Researcher: The target is a Candidatus Saccharibacteria protein containing the N-terminal domain of transcription factor NusA.

Target sequence: MEDLNIKQLTLAVRTIAEEKNLPEETVLSVIEQAIAAAWRRDNGTRDQLVRASLNINNGTAVVSVVKTVVEEVENDANQIDLEEAKEIDPAAELGGEVVMETHNVTTFGRVAAQTAKQVILQRLREAEREVVLAEFEDKIGTVVIRYGSAS

Starting design, a 76-residue minibinder: SEEEKKEAKEFADKVKDEGIEKIKEGRRKGEPEESIKEEVYATLAEVLASTIEEGNLEKLKEILNMMLKLEVILNN

Predicted structure:
């Protein structure tokens, strides 16, 4: 069931990329930005830099908290100097990034789905209410008020 | 079905309009651009995850299309 849903996501990504004449990576990047933003809102702090990498074949995501390598640290939440950076990654360079934390969110839908259930229920109730009210008004209001005002 | 396509488009348009309104309101209030982007993208992630769990291909396509449009607005 979840495997079928991931295949549908893959199909949707490829279809949109083809229709818009965009690289698949561009469509995936939008999804990855959304995953990272949701993770940071729920788990991180505002100043942290969060990246996400989605494996669309199995629907797992890796979320990384990173820092930018700079000469003089002005914000410890998102910057690290070159000497400390090279202690973590010997290949670190100025202007690059160093991964400070890695989180395997092996159930992409579970992490986002927990937060999204409240949002989804609200949006679904709003959509259903709008459709029901419009349909209801057509049937009842048309008998009396709608005919009088629709002239 | 045609009804499913119509419902999917209406849903995605509503999400897009709400996203645009959040962007306009945040900019009018002088909120940091990064905070505006985070709120919009996090909301989109929630909608996308629910749509994936639902298994609705038409909604998935419409949501992705809308996300691409919002990215252009967010980066301008």
């Amino acid at each position: 069931m979840e495997d079928l849903n991931i295949k549908q996501l893959t199909l949707a990504v490829r279809t949109i990329a083809e229709e818009k004449n965009l690289p698949e990576e561009t469509v995936l990047s939008v999804i990855e930005q959304a995953i990272a933003a949701a993770w940071r809102r729920d788990n991180g702090t505002r100043d942290q830099l969060v990246r996400a990498s989605l494996n669309i074949n199995n629907g797992t995501a890796v979320v990384s908290v990173v820092k930018t390598v700079v000469e003089e640290v002005e914000n410890d939440a998102n910057q690290i100097d070159l000497e400390e950076a090279k202690e973590i990654d010997p290949a670190a360079e100025l202007g690059g990034e160093v991964v400070m934390e890695t989180h395997n969110v092996t159930t992409f839908g579970r992490v986002a789905a927990q937060t999204a259930k409240q949002v989804i229920l609200q949006r679904l109730r709003e959509a259903e209410r709008e459709v029901v009210l419009a349909e209801f008004e057509d049937k009842i209001g048309t008998v009396v008020i709608r005919y009088g005002s629709a002239s | 079905s045609e009804e499913e396509k119509k419902e999917a488009k209406e849903f995605a348009d509503k999400v897009k309009d709400e996203g645009i309104e959040k962007i306009k309101e945040g900019r009018r209030k002088g909120e940091p651009e990064e905070s505006i982007k985070e709120e919009v993208y996090a909301t989109l992630a929630e909608v996308l995850a629910s749509t994936i769990e639902e298994g609705n291909l038409e909604k998935l396509k419409e949501i992705l299309n809308m996300m691409l449009k919002l990215e252009v607005i967010l980066n301008n």

What does the site look like?

Modeller: It is mostly helical, with a hydrophobic patch that includes the target's Leu9, Ala12, Val27, Val30 and Ile31, and a basic region at Arg40, Arg41 and Arg46. The binder faces it with its second and third helices. All structures and binding effects here are computer predictions, not measurements.

Researcher: What happens with the binder replacements leucine 57 to isoleucine and leucine 68 to isoleucine?

Modeller: They give a predicted loss. Both third-helix positions keep their target partners, Leu11 and Ala12 for 57 and Leu22 and Val27 for 68, and Ile57 adds the target's Gln8. The pose shifts, however, perhaps because isoleucine branches close to the backbone and suits helices less well.

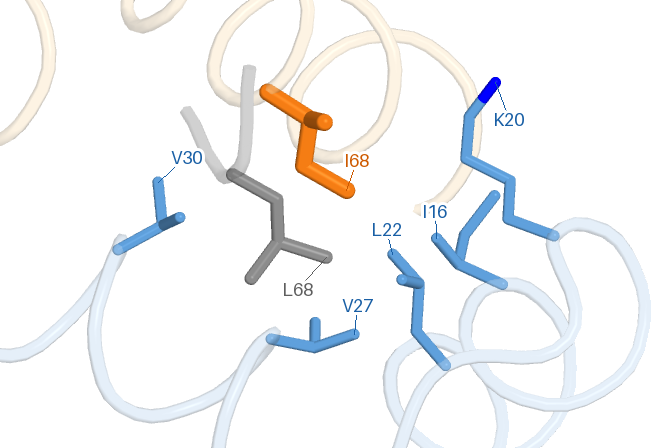
Leucine 68 to isoleucine near the target's Leu22 and Val27, with the old side chain gray, the new orange and target residues blue. In every panel, a dashed line is a polar contact in that particular model; some don't hold up in repeat predictions, and the text doesn't count them.

Researcher: And asparagine 65 to lysine with leucine 68 to lysine?

Modeller: That is a large predicted loss, with no reliable pose. Asn65 hydrogen-bonds to the target's Lys20, which a lysine might repel, while Lys68 would bring charge against the target's nonpolar Leu22 and Val27.

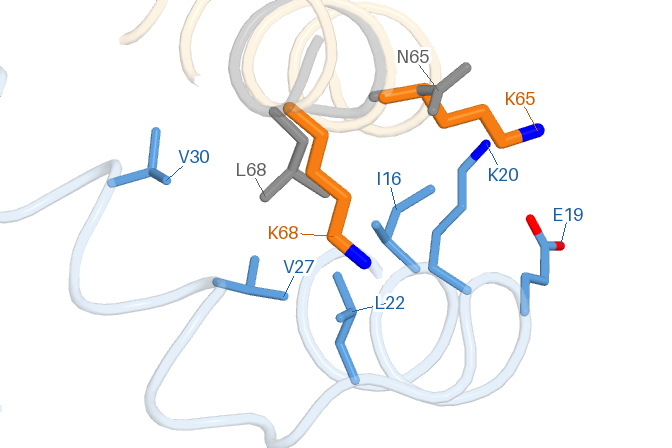
Lysines at 65 and 68, overlaid on the earlier pose near the target's Lys20, Leu22 and Val27.

Researcher: What about glutamate 53 to glutamine and leucine 68 to alanine?

Modeller: The variant is expected to bind far more weakly, and its placement is uncertain. Glu53, on the second helix, has a backbone hydrogen bond to the target's Asn5 that glutamine could also make. I therefore suspect Ala68, which is too short to fill leucine's space.

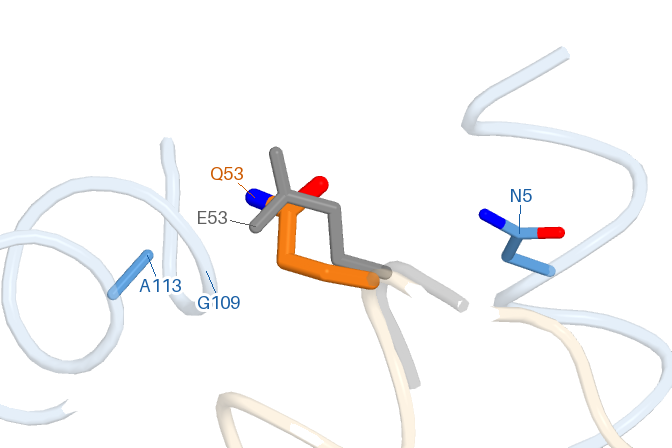
Glutamate 53 to glutamine, overlaid on the earlier pose near the target's Asn5, Gly109 and Ala113.

Researcher: Alanine 45 to isoleucine, with leucine 48 to glutamine?

Modeller: These are predicted to be strongly deleterious, leaving no dependable pose. On the second helix, Ala45 rests against the target's Ala34, and Leu48 against its Ile31. Isoleucine may crowd the first spot, while glutamine puts a polar group in the second.

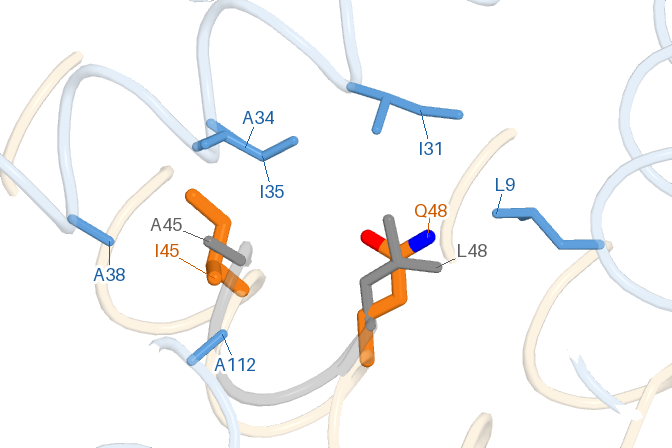
Ile45 and Gln48, overlaid on the earlier pose near the target's Ile31 and Ala34.

Researcher: How about alanine 45 to valine and glutamate 71 to glutamine?

Modeller: They are expected to hurt. Gln71, on the third helix, keeps glutamate's contact with the target's Val30 and hydrogen bond to Gln33. Val45 reaches beyond the target's Ala34 to Ile35, Ala38 and Phe108, but the binder moves and its Leu60 leaves the target's Leu9. The extra bulk may displace good packing.

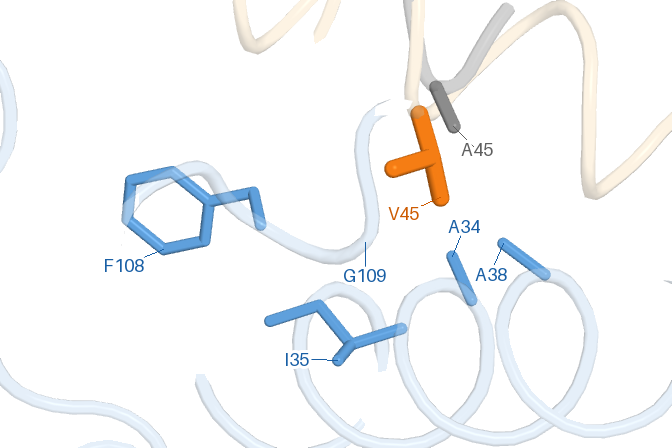
Alanine 45 to valine near the target's Ala34, Ile35 and Phe108, with the old binder on the new pose.

Researcher: Valine 47 to leucine and glutamate 71 to tryptophan?

Modeller: Affinity is expected to fall sharply. Second-helix Val47 has no steady partner, whereas leucine reaches the target's Ile120. Trp71 stays on the target's Val30 but loses the hydrogen bond to Gln33, and the pose changes, possibly to accommodate the ring.

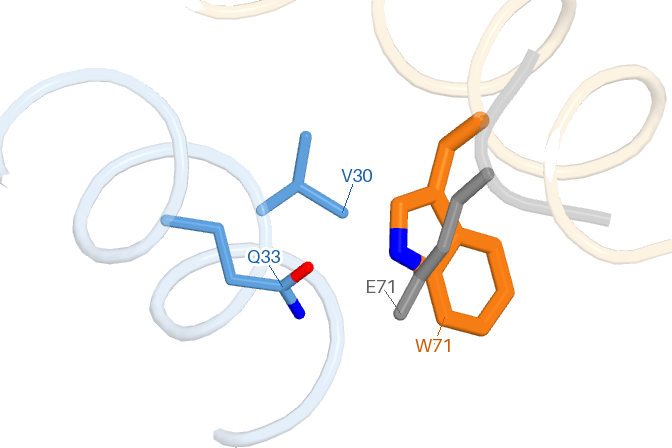
Glutamate 71 to tryptophan beside the target's Val30 and Gln33.

Researcher: What do glutamate 18 to leucine and isoleucine 52 to threonine do?

Modeller: Together they are predicted to be neutral. First-helix position 18, previously without steady contact, now meets the target's Arg123 and Leu124. On the second helix, Thr52 still touches the target's Asn5 and Leu9, but gives up Phe108 and the backbone hydrogen bond to Asn5. The effects may cancel, and the starting design remains the running best.

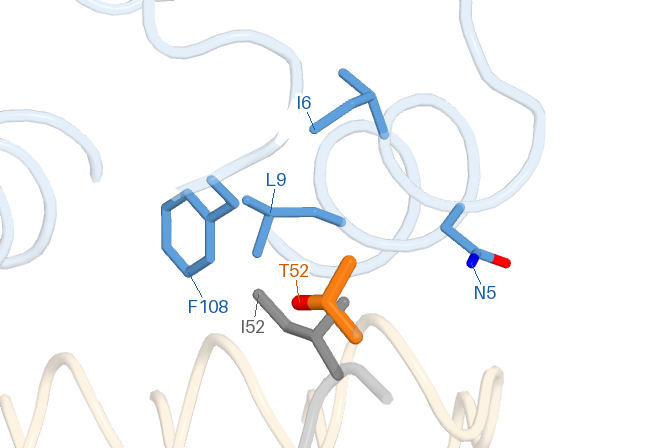
Isoleucine 52 to threonine near the target's Asn5, Leu9 and Phe108.

Researcher: And valine 15 to serine with lysine 61 to asparagine?

Modeller: A large loss is predicted, and no credible pose emerges. Third-helix Lys61 lies across the target's Ala12, Thr15 and Ile16, offering a hydrocarbon stretch that asparagine lacks. First-helix Val15 has no steady target contact, though serine might weaken the binder's fold.

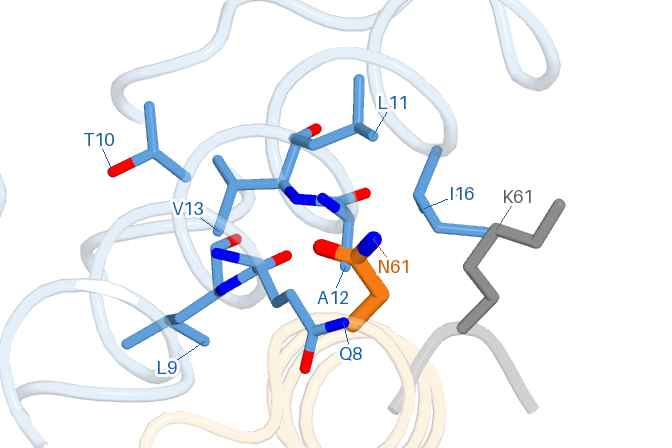
Lysine 61 to asparagine, overlaid on the earlier pose near the target's Ala12 and Ile16.

Researcher: Alanine 45 to leucine and glutamate 53 to tyrosine?

Modeller: This is expected to be a much weaker binder, with no trustworthy placement. Tyrosine adds bulk near the target's Asn5, and leucine near its Ala34. Every variant enlarging position 45 fares poorly, suggesting tight space, though each carries another replacement.

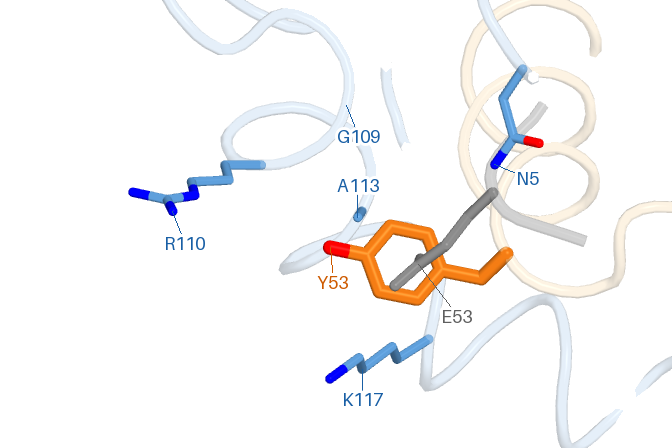
Glutamate 53 to tyrosine, overlaid on the earlier pose near the target's Asn5, Arg110 and Ala113.

Researcher: What about tyrosine 41 to methionine and leucine 60 to threonine?

Modeller: The pair is expected to reduce affinity. Second-helix Tyr41 lies against the target's Gln33 and hydrogen-bonds to it; methionine touches Ala34 instead. On the third helix, Thr60 trades the target's Gln8 and Leu9 for Ala12. The shifted pose brings new contacts, including a salt bridge from binder Lys61 to target Glu19, but these apparently fall short.

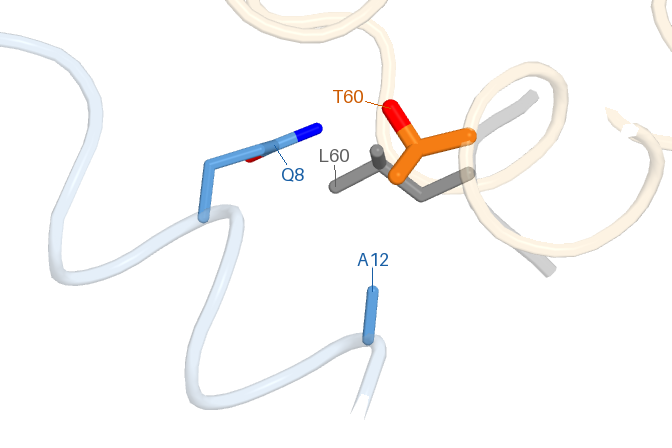
Leucine 60 to threonine near the target's Gln8 and Ala12, with the old binder on the new pose.

Researcher: Glycine 55 to asparagine, with leucine 60 to methionine?

Modeller: Binding is predicted to weaken. Met60 retains the target's Gln8 and Leu9 and adds Ala12. In the loop, Asn55 touches the target's Gln8 but loses glycine's backbone hydrogen bond to it, and the binder shifts. Glycine may allow the backbone shape that bond needs.

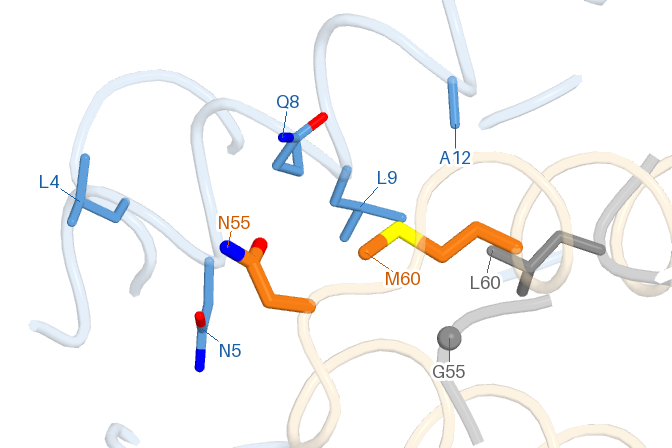
Asn55 and Met60 near the target's Gln8, Leu9 and Ala12.

Researcher: And valine 47 to leucine with leucine 60 to valine?

Modeller: They are expected to hurt badly. Leu47 finds no steady partner here. Val60, like threonine, leaves the target's Gln8 and Leu9 for Ala12, suggesting that short side chains lack the reach. The pose moves, and binder Asn65 loses its hydrogen bond to target Lys20.

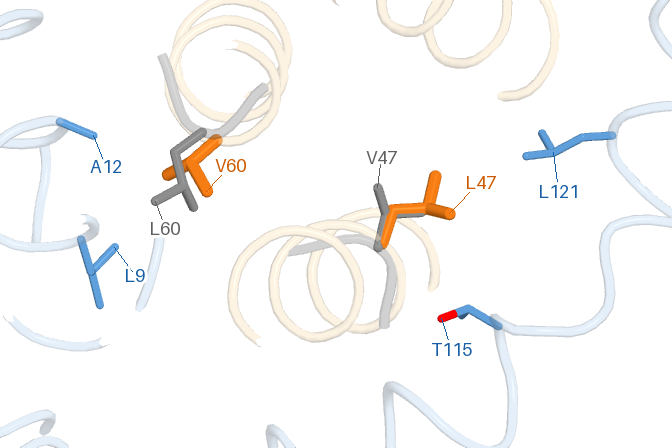
Leu47 and Val60 with the target's Leu9, Ala12 and Thr115, the old binder laid on the new pose.

Researcher: How about serine 35 to aspartate and glutamate 71 to serine?

Modeller: That gives a predicted gain and becomes the running best. Second-helix Ser35 only grazes the target's Arg46, whereas aspartate forms a salt bridge with it. Ser71 keeps the target's Val30 without the hydrogen bond to Gln33, and the adjusted pose brings binder Tyr41 onto target Ala34. Charge pairing is a plausible cause, though the smaller residue at 71 may contribute.

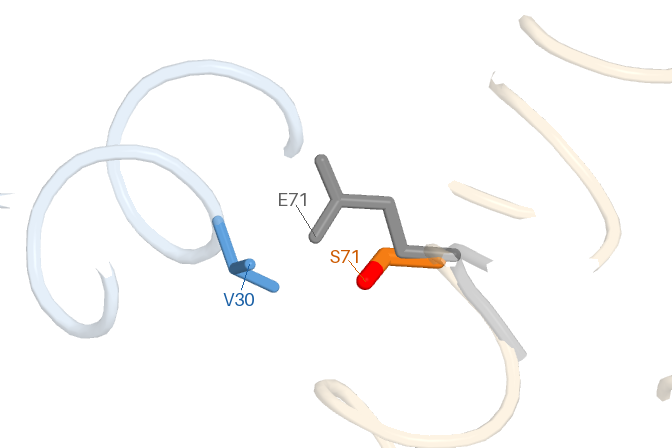
Glutamate 71 to serine beside the target's Val30, with the old binder on the new pose.

Researcher: From there, lysine 16 to glutamate and glutamate 53 to lysine?

Modeller: These are predicted to be beneficial, and both carry forward into the new running best. The contacts do not explain why. First-helix position 16 has no steady partner before or after, and position 53 goes from brushing the target's Asn5, Ala112 and Ala113 to brushing only Asn5.

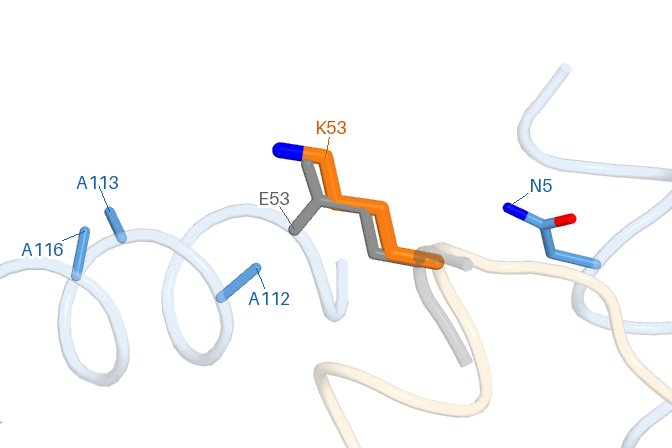
Glutamate 53 to lysine near the target's Asn5, Ala112 and Ala113.

Researcher: Glutamate 34 to leucine and methionine 67 to leucine?

Modeller: The result is a large predicted loss. Second-helix position 34 merely switches from grazing the target's Arg40 to grazing Arg46. Third-helix Leu67 adds the target's Ile31 to methionine's contact with Val30. Probably more important, the shifted pose separates binder Tyr41 from target Gln33 and puts binder Glu46 near the like-charged target Asp42.

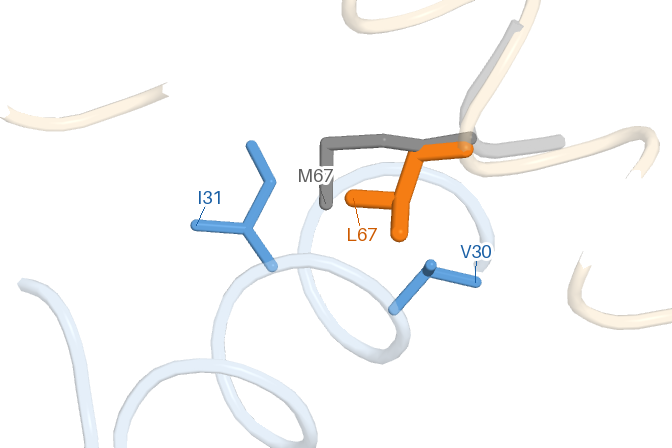
Methionine 67 to leucine near the target's Val30 and Ile31, with the old binder on the new pose.

Researcher: What about aspartate 35 to serine and lysine 61 to isoleucine?

Modeller: Expect a weaker binder. The salt bridge to the target's Arg46 becomes a hydrogen bond, and Ile61 keeps the target's Ala12 but loses Thr15. Binder Asn65 and Leu68 also let go of target Lys20 and Leu22, respectively. This fits a role for Asp35 without isolating it.

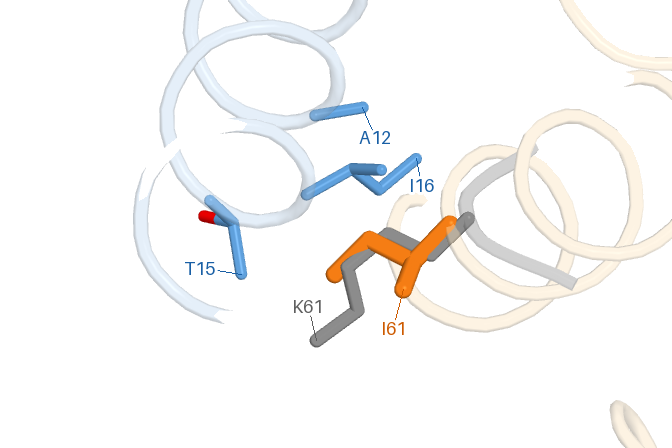
Lysine 61 to isoleucine near the target's Ala12, Thr15 and Ile16.

Researcher: And lysine 37 to leucine with lysine 61 to valine?

Modeller: They are expected to reduce affinity substantially. Second-helix position 37 loses its faint touch on the target's Gln33, while Val61 keeps the target's Ala12 and swaps Thr15 for Ile16. The binder moves, losing Tyr41's packing against target Gln33 and Asn65's bond to target Lys20. Lysine's length at 61 may help position the third helix.

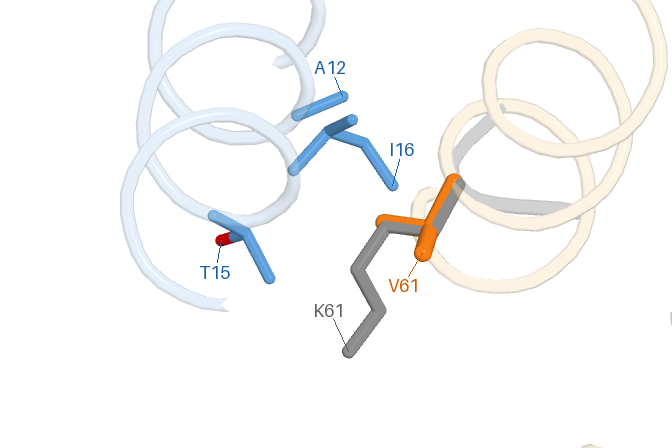
Lysine 61 to valine near the target's Ala12, Thr15 and Ile16, with the old binder on the new pose.

Researcher: Leucine 57 to aspartate, with serine 71 to phenylalanine?

Modeller: The predicted loss is large. Leu57 covers the target's Gln8, Leu11 and Ala12, but aspartate holds none of them, plausibly because charge suits this largely nonpolar surface poorly. Phe71 touches the target's Gln33 as well as Val30, yet the pose shifts and binder Gly55 loses its hydrogen bond to target Gln8.

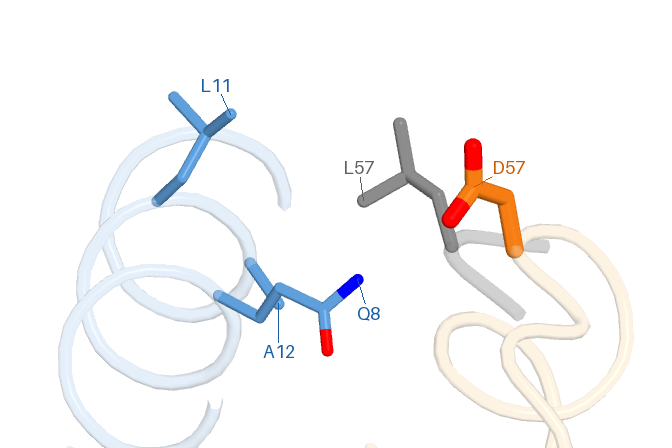
Leucine 57 to aspartate near the target's Gln8, Leu11 and Ala12.

Researcher: How about lysine 37 to asparagine and tyrosine 41 to valine?

Modeller: That variant is predicted to be strongly deleterious. Asn37 has no steady partner. Val41 touches the target's Ala34 and Ala37 but loses tyrosine's packing and hydrogen bond with Gln33, suggesting that the ring and hydroxyl matter. The altered pose also brings binder Glu46 close to target Asp42.

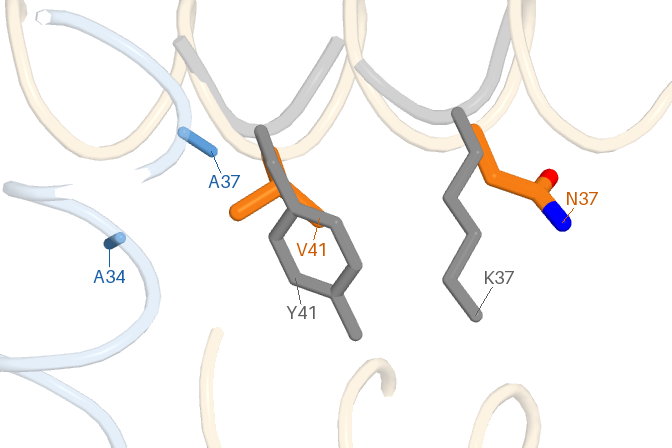
Asn37 and Val41 near the target's Ala34 and Ala37, with the old binder on the new pose.

Researcher: Which design is best overall?

Modeller: The one carrying lysine 16 to glutamate, serine 35 to aspartate, glutamate 53 to lysine and glutamate 71 to serine. It is expected to be a much stronger binder than the start, and its interface is confidently modelled.

Final sequence: SEEEKKEAKEFADKVEDEGIEKIKEGRRKGEPEEDIKEEVYATLAEVLASTIKEGNLEKLKEILNMMLKLSVILNN

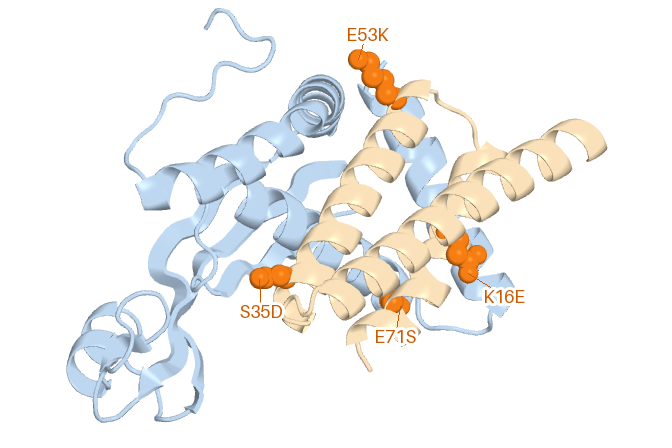
The final complex, target pale blue and binder pale orange, with side chains that differ from the start as orange spheres.

Researcher: So what does this target want from a binder?

Modeller: The predictions favor hydrophobic packing bordered by matched polar groups, although paired replacements leave individual contributions uncertain. The binder's leucines at 48, 57, 60, 64 and 68, with Ile52 and Met67, cover the target's nonpolar patch. Acidic binder residues meet the target's arginines: Asp35 with Arg46, Glu38 with Arg40, and Glu39 and Glu46 with Arg41.

Around these, the favored binder has Tyr41 bonding to target Gln33, Gly55 to target Gln8, and Asn65 to target Lys20, with a long lysine at 61 and small residues at 45 and 71. The predictions argue against charged or shortened side chains at 57, 60 or 68 where tested, added bulk at 45, aromatic rings at 71, and extra contacts that come at the cost of established ones.